The starting design is an 82-residue minibinder that rests an extended N-terminal loop and the end of its second helix against a DsbA family protein from Hyphomicrobiales. Structures and effects on binding all come from computation, and none has been measured.

Target sequence: MMARVPGPRNIATALLFSLAAVSVVSAQDLLSPAGRSDRPQGAEDAPVTLIEYSSPTCGHCVVYHNDVAPRVHTEYVKTGKVRLIYRPFVRNAIDAAIFMLAESRTGDEYNVVLDAYYRRYNDIAGASNVRALLEEIAETVGINGVEFERVLSDRNGLEPIQQLTGQAVNEFGVRGTPTFFINSKMHVGGLTFETVSAAIDTELMQ

Starting design: MFFVLFVDLNGDGDFPKEEKAMKKYLERAKKEGNKEALKEFKEYYKNNFNAHYQLLRDEKKKEKLKKKMEKTLKEIEKLLNE

Predicted structure:
Amino acid sequence: MMARVPGPRNIATALLFSLAAVSVVSAQDLLSPAGRSDRPQGAEDAPVTLIEYSSPTCGHCVVYHNDVAPRVHTEYVKTGKVRLIYRPFVRNAIDAAIFMLAESRTGDEYNVVLDAYYRRYNDIAGASNVRALLEEIAETVGINGVEFERVLSDRNGLEPIQQLTGQAVNEFGVRGTPTFFINSKMHVGGLTFETVSAAIDTELMQ
Amino acid sequence: MFFVLFVDLNGDGDFPKEEKAMKKYLERAKKEGNKEALKEFKEYYKNNFNAHYQLLRDEKKKEKLKKKMEKTLKEIEKLLNE
């Protein structure tokens, strides 16, 4: 059954063609997120789409977010070359709380909330009272204690994020964070600026 | 790979849907003899518990969660040693 969509078949006679559907996630499927809509940054008609699955409690994600992403934004997103899509990947309850808080915001506030938690990764990892620290951080970005409790109490805020993460795992093969899709090509792990820029540049030349 | 969150930040610490999914996953891993899946799940479950435990305020809910975690980890250890 050579039409089977499973593993690599370099061994099979279908070699003069492409079995992309077997080994590559469809770009159209990647752009149809489950649970909730994307919040793209950059030009809508940018030639390259960069999707990042990330978690603020993941050390490699934090390094990329703080040390690499700003330069990608400046050199590729603001210049119209890349459309950037950040996707929550919920690994634990702390991620869930942070994402629920960020997802409760609209417009630019979404990223302001995420950035605040990414910047405080070490504090959160070492905290003796994580809930109090999450609330303290939320207050620095305009989410007071009443709203903090309301957001965290709303299970409707969690379900879309779980659906988005479930799709990443079950449909797109994401196994950990960070994981990137540059157009439809998967890149696993924390990327350096050199690596991510080379991957983007390769896609720009196609 | 198992992906179901044990998260209820203001609830009573009961996870009936999540536990049903976990039981199915553990039964499959046991049937297949997949020790690697059991080890991976053990670490995932411990990390999920630690994160959730730190976010709860109510001491009774914390104790209930801890007892569930200890029971589940004992079950996984038994499967790993079979």

The binder's loop lays F3, L5, V7 and L9 along a largely nonpolar surface running from target V169 past V90 to A97 and L152. From the second helix, binder A51 and L55 cover target A93 and I94, and the nearby binder R57 forms a salt bridge with target E149. Each round mutates the incumbent, the best design so far.

Round 1 tries F3->R/L55->K/R57->E. F3 lies on target T165, G166 and V169, L55 on target A93, I94 and V130, and R57 pairs with target E149. The variant is expected to be a much weaker binder, and the starting design stays. No reliable pose emerges. Plausibly, two nonpolar contacts suffer from becoming charged while the salt bridge turns into a repulsion.

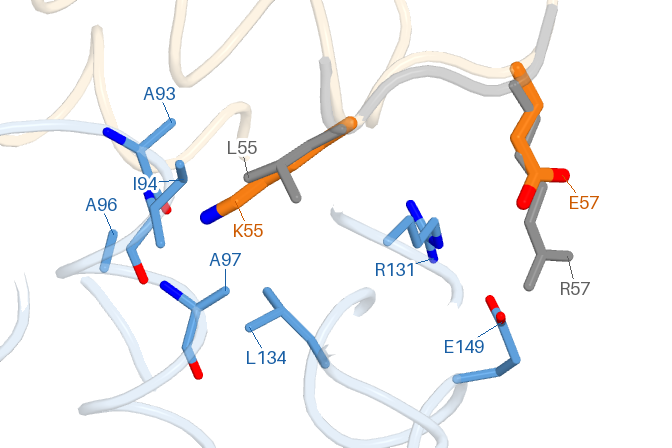
L55->K and R57->E overlaid on the earlier pose near target I94, R131 and E149, with old side chains gray, new ones orange and target residues blue. Each close-up shows one of several predicted models, with close polar atoms joined by dashes; the description keeps to bonds found in a majority of the models.

Round 2 introduces L9->F/D14->E/A51->S. L9 touches target A97 and L152, D14 has no lasting contact, and A51 sits against target N92, A93 and I94. The modelled interface improves greatly, and this becomes the incumbent. F9 also reaches target A93, while S51 keeps the alanine's contacts and adds a hydrogen bond to the A93 backbone. A larger nonpolar surface and a well-placed hydroxyl may both help.

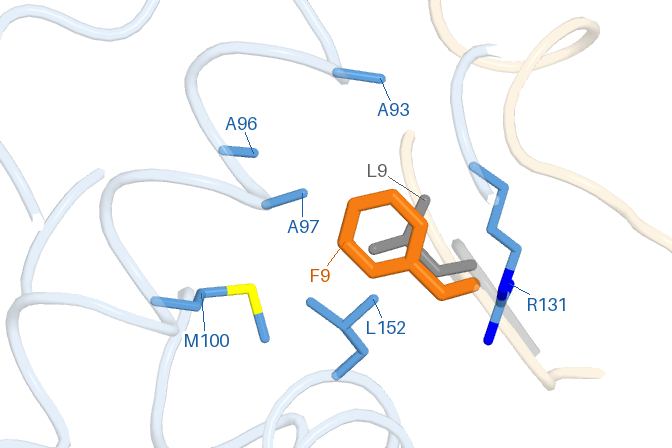
L9->F beside target A93, A97, M100 and L152.

Round 3 makes V4->I/H52->I, where V4 only grazes target Q162 and H52 grazes target A93. The pair is expected to enhance affinity and is carried forward. Neither isoleucine gains a contact, so the benefit may come from a shift in pose. Binder F3 now reaches target Q162 and F9 makes a backbone hydrogen bond with target R131, although binder D8 loses its salt bridge to target R155.

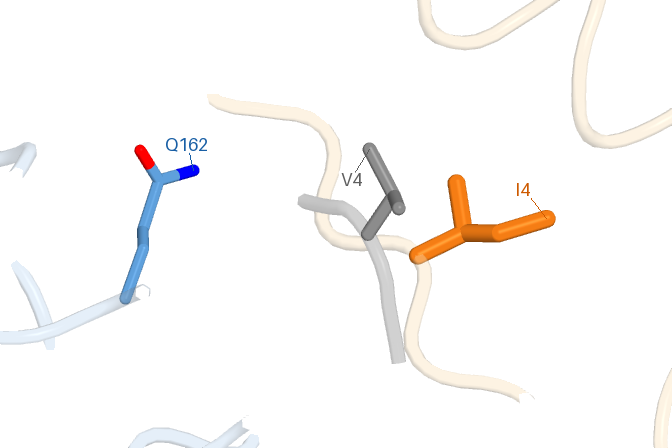
V4->I near target Q162.

Round 4 tests F9->Y/S51->N/L55->W. F9 now nestles among target A96, A97, M100 and L152, S51 bonds to the target A93 backbone, and L55 covers target A93, I94, V130 and R131. The combination is predicted to be severely damaging and is dropped. The model finds no dependable pose. All three side chains grow, which suggests crowding, and the tyrosine brings a hydroxyl into nonpolar surroundings.

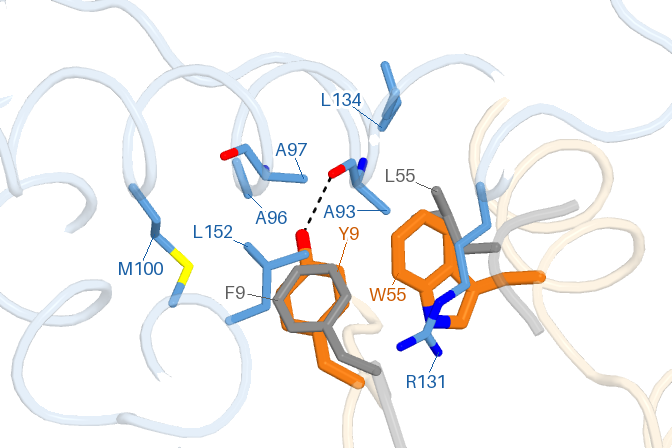
F9->Y and L55->W with target A93, A97, M100, R131 and L152.

In round 5, the mutations are E40->L/N48->F/I52->H. The old residues only brush the target: E40 at R175, N48 at N92 and A93, and I52 at A93. The modelled interface deteriorates sharply, so the incumbent stands. F48 spreads over target V90 through A93, but the pose moves, and binder L5 loses target N92 while F9 loses target A96. The added contact may come at the expense of the loop's fit.

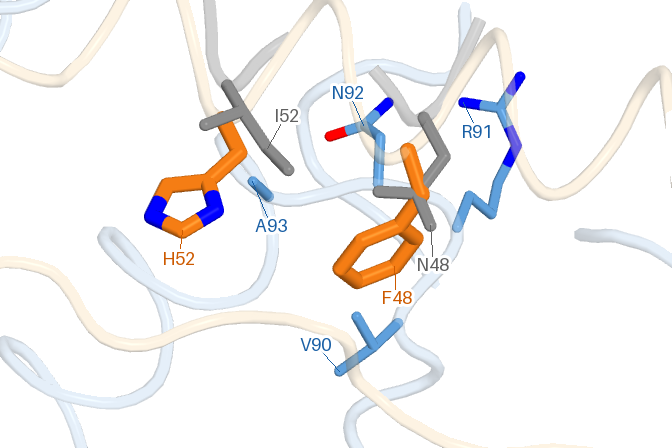
N48->F and I52->H alongside target V90, R91, N92 and A93.

Round 6 pairs L5->R/E40->F. L5 rests on target V90 and N92, while E40 skims target R175. These mutations are expected to reduce affinity greatly and are discarded. R5 retains only V90 and F40 finds no stable partner, though binder R57 regains a salt bridge to target E149 that had lapsed. A long, charged side chain probably suits this site less well than leucine.

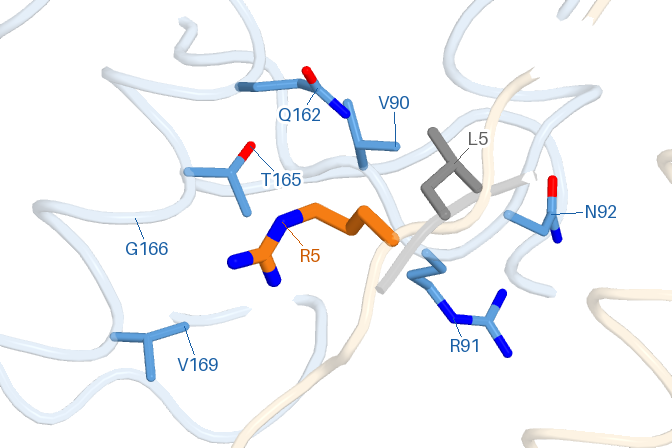
L5->R among target V90, R91, N92 and Q162.

Round 7 applies F2->L/L55->E/R57->Q. F2 lightly touches target V169 and N170, L55 occupies the patch around target I94 and V130, and R57 lies near the similarly charged target R131. A far weaker binder is predicted, and the incumbent is kept. No convincing pose remains. Burying a carboxylate where leucine sat could outweigh any relief from repulsion.

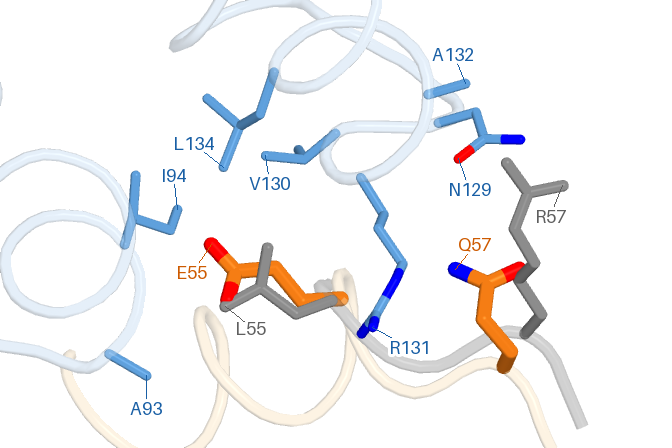
L55->E and R57->Q overlaid on the earlier pose near target I94, V130 and R131.

Round 8 brings P16->D/A21->L/Y53->F, at positions with no persistent target contact. The set is predicted to be advantageous and becomes the incumbent. The new residues also stay off the target, but the pose adjusts and binder R57 pairs with target E149 again. An indirect effect through the binder's fold is possible. The salt bridge is no guarantee of improvement, since it also returned in round 6.

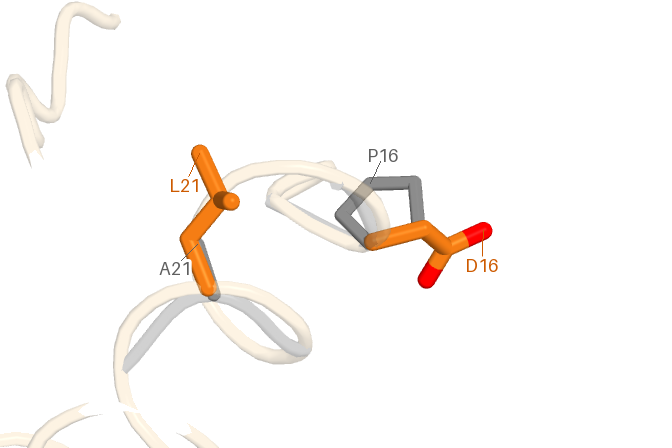
P16->D and A21->L, with the old binder overlaid on the variant's pose and no target residue close enough to draw.

Round 9 examines F3->Q/Y44->S. F3 spans target Q162, T165, G166 and V169, and Y44 just reaches target R91. The variant is expected to be a weaker binder and is set aside. Q3 hydrogen-bonds to target N170 but gives up the ring's packing, and S44 has no steady contact. The new bond seems a poor exchange for a broad face laid against a helix.

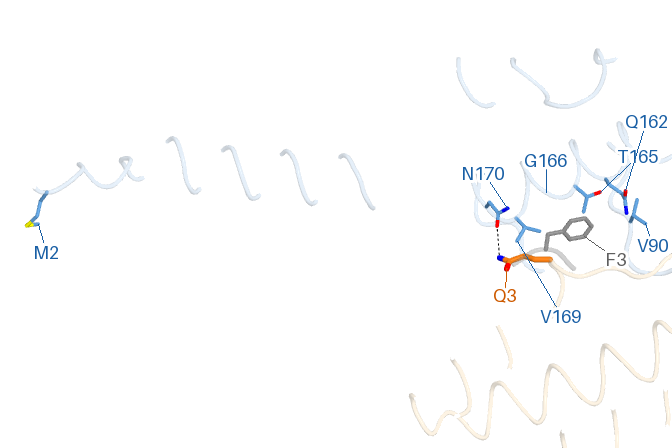
F3->Q near target Q162, T165, G166, V169 and N170.

Round 10 combines F41->G/N48->Q/R57->H. F41 makes no regular target contact, N48 grazes target N92 and A93, and R57 leans on target R131 while bridging to E135 and E149. The modelled interface deteriorates, leaving the incumbent in place. Q48 gains a hydrogen bond to the target R91 backbone, and H57 still touches R131, but the salt bridges vanish. Their loss may be responsible, or glycine may loosen the binder's helix.

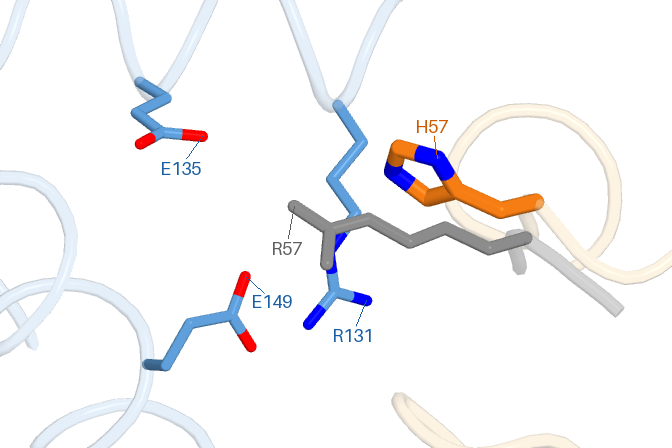
R57->H with target R131, E135 and E149.

Round 11 substitutes L5->V/E32->L/I52->K. L5 contacts target V90 and N92, E32 has no settled partner, and I52 brushes target A93. Predicted affinity falls steeply, and the variant is rejected. With no trustworthy pose, the cause is uncertain. Valine may be too short to reach as leucine does, or lysine may be unwelcome beside the nonpolar patch.

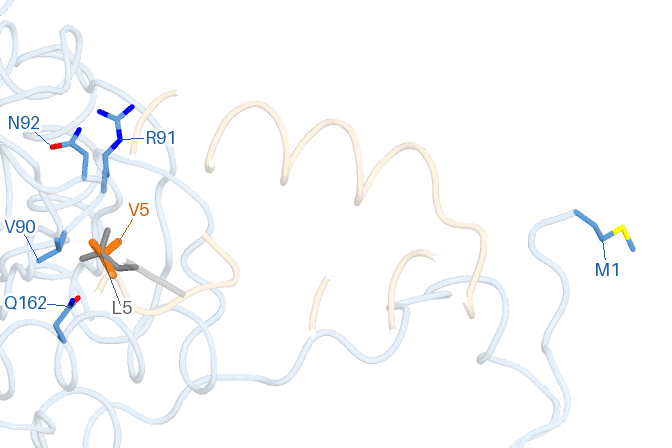
L5->V near target V90, N92 and Q162.

Round 12 explores R28->F/Q54->V. R28 does not engage the target, while Q54 lies against target V130. Both together are predicted to be tolerated, with no clear gain, so the incumbent remains. V54 touches target I94 as well as V130, and F28 stays out of contact. Position 54 apparently accepts either a polar or a nonpolar side chain.

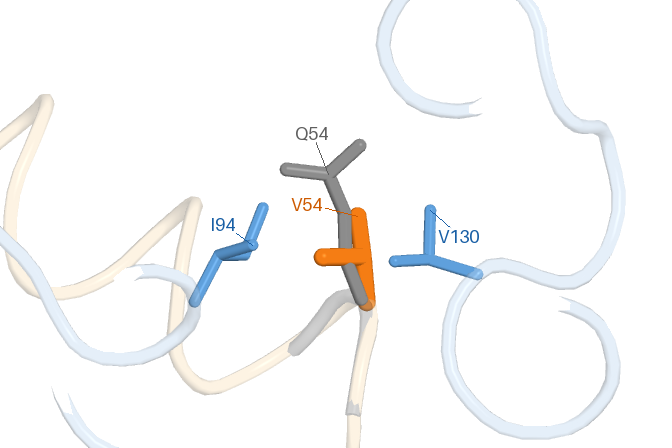
Q54->V beside target I94 and V130.

Round 13 tries Y25->V/S51->T/L55->Y. Y25 has no stable target contact, whereas S51 and L55 together cover target A93 and I94. The mutations are expected to reduce affinity drastically and are not kept. The binder docks differently, with T51 hydrogen-bonding to target R91 and N92, and Y55 moving to a site that includes target Y121, I124 and A125. As in round 4, larger residues at 51 and 55 may not fit the original site.

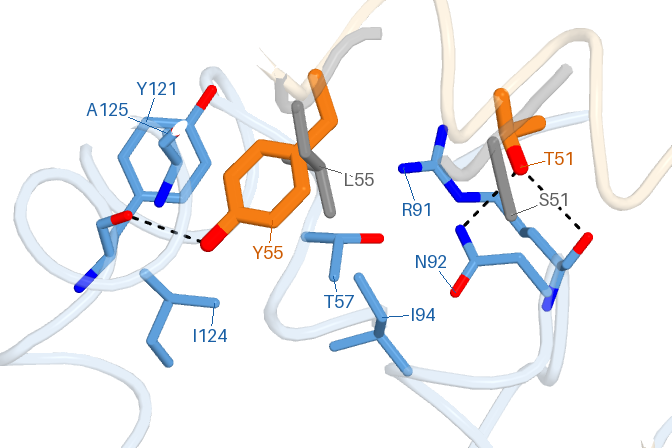
L55->Y and S51->T, with the old binder overlaid on the variant's pose, near target R91, N92, I94, Y121 and A125.

Round 14 makes Y25->F/A37->E, at two helical positions lacking steady contact with the target. The modelled interface is essentially unchanged, and the incumbent is retained. Neither replacement finds a target partner, which fits the neutral result.

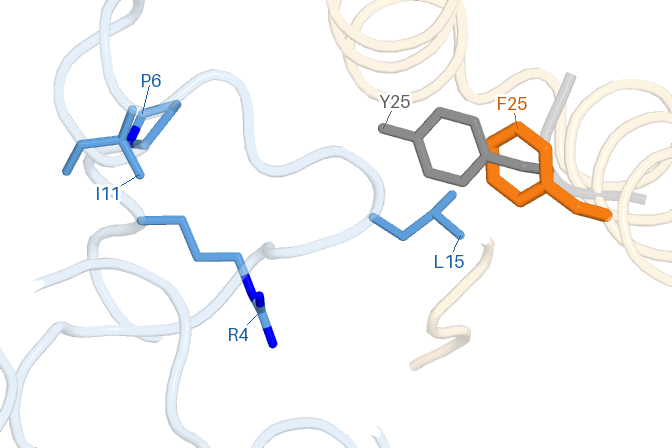
Y25->F with target R4, P6, I11 and L15.

Round 15 tests F9->L/S51->A, restoring two starting residues. F9 contacts target A96, A97, M100 and L152, and S51 bonds to the target A93 backbone. A weaker binder is expected, so F9 and S51 stay. L9 misses target A96, and A51 loses both its packing and its hydrogen bond at A93. This supports the value of the pair introduced in round 2, without separating their contributions.

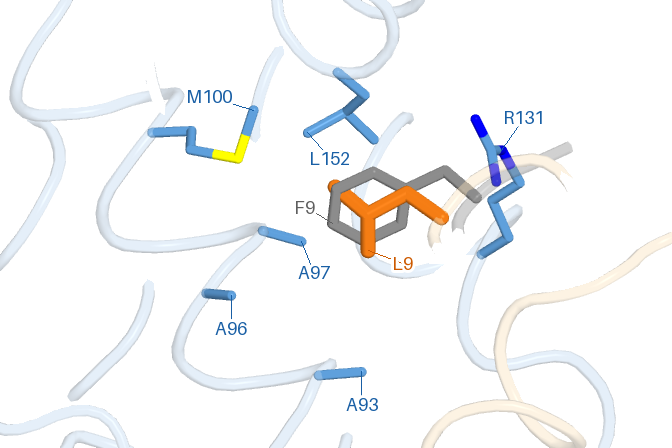
F9->L among target A96, A97, M100 and L152.

Round 16 introduces I4->K/N34->Q/R57->M. I4 and N34 have no lasting target contacts, while R57 pairs with target E135 and E149. The set is predicted to be highly damaging and is abandoned. No pose is well supported. Methionine cannot form salt bridges, a plausible cost, although the other mutations may contribute.

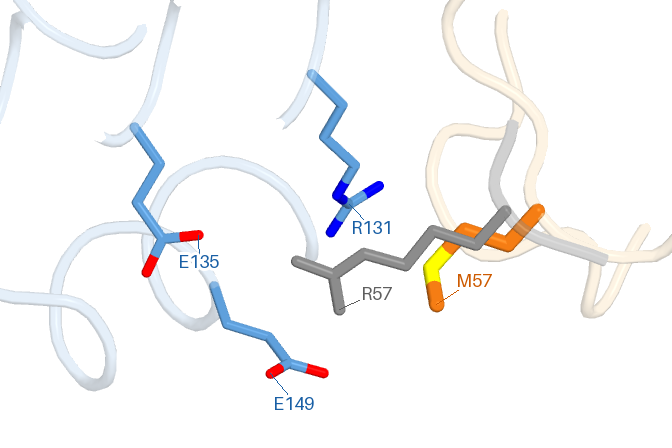
R57->M near target R131, E135 and E149.

The best design is therefore the incumbent from round 8, which carries V4->I/L9->F/D14->E/P16->D/A21->L/A51->S/H52->I/Y53->F. It has a confidently modelled interface and is expected to be a much stronger binder than the starting design.

Final design: MFFILFVDFNGDGEFDKEEKLMKKYLERAKKEGNKEALKEFKEYYKNNFNSIFQLLRDEKKKEKLKKKMEKTLKEIEKLLNE

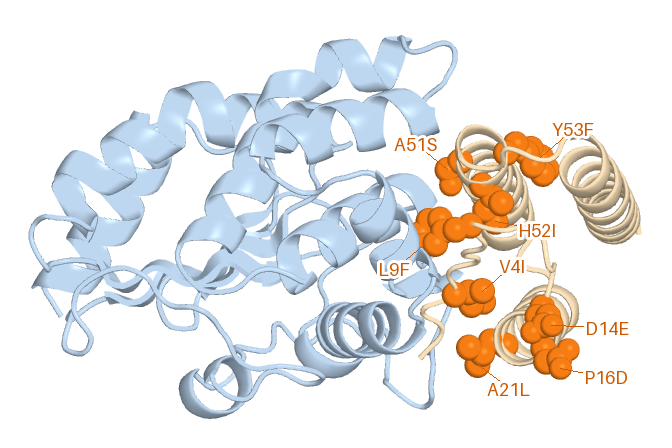
The final complex, with the target pale blue, the binder pale orange and side chains that differ from the start shown as orange spheres.

Against this target, the predictions favor a loop with alternating nonpolar side chains: phenylalanine at binder position 3 over target G166 and V169, leucine at 5 on target V90 and N92, valine at 7 (never varied) by target A96 and L158, and phenylalanine at 9 against target A97, M100 and L152. They also favor a small serine at binder position 51 that bonds to the target A93 backbone, leucine at 55 on target I94 and V130, and arginine at 57 within reach of target E135 and E149. Position 54 appears more permissive.

Because mutations came in groups, these preferences are inferences. The predictions argue against charged residues at binder positions 3, 5 and 55, added bulk at 51 and 55, removal of the positive charge at 57, and new contacts that displace the packing already in place.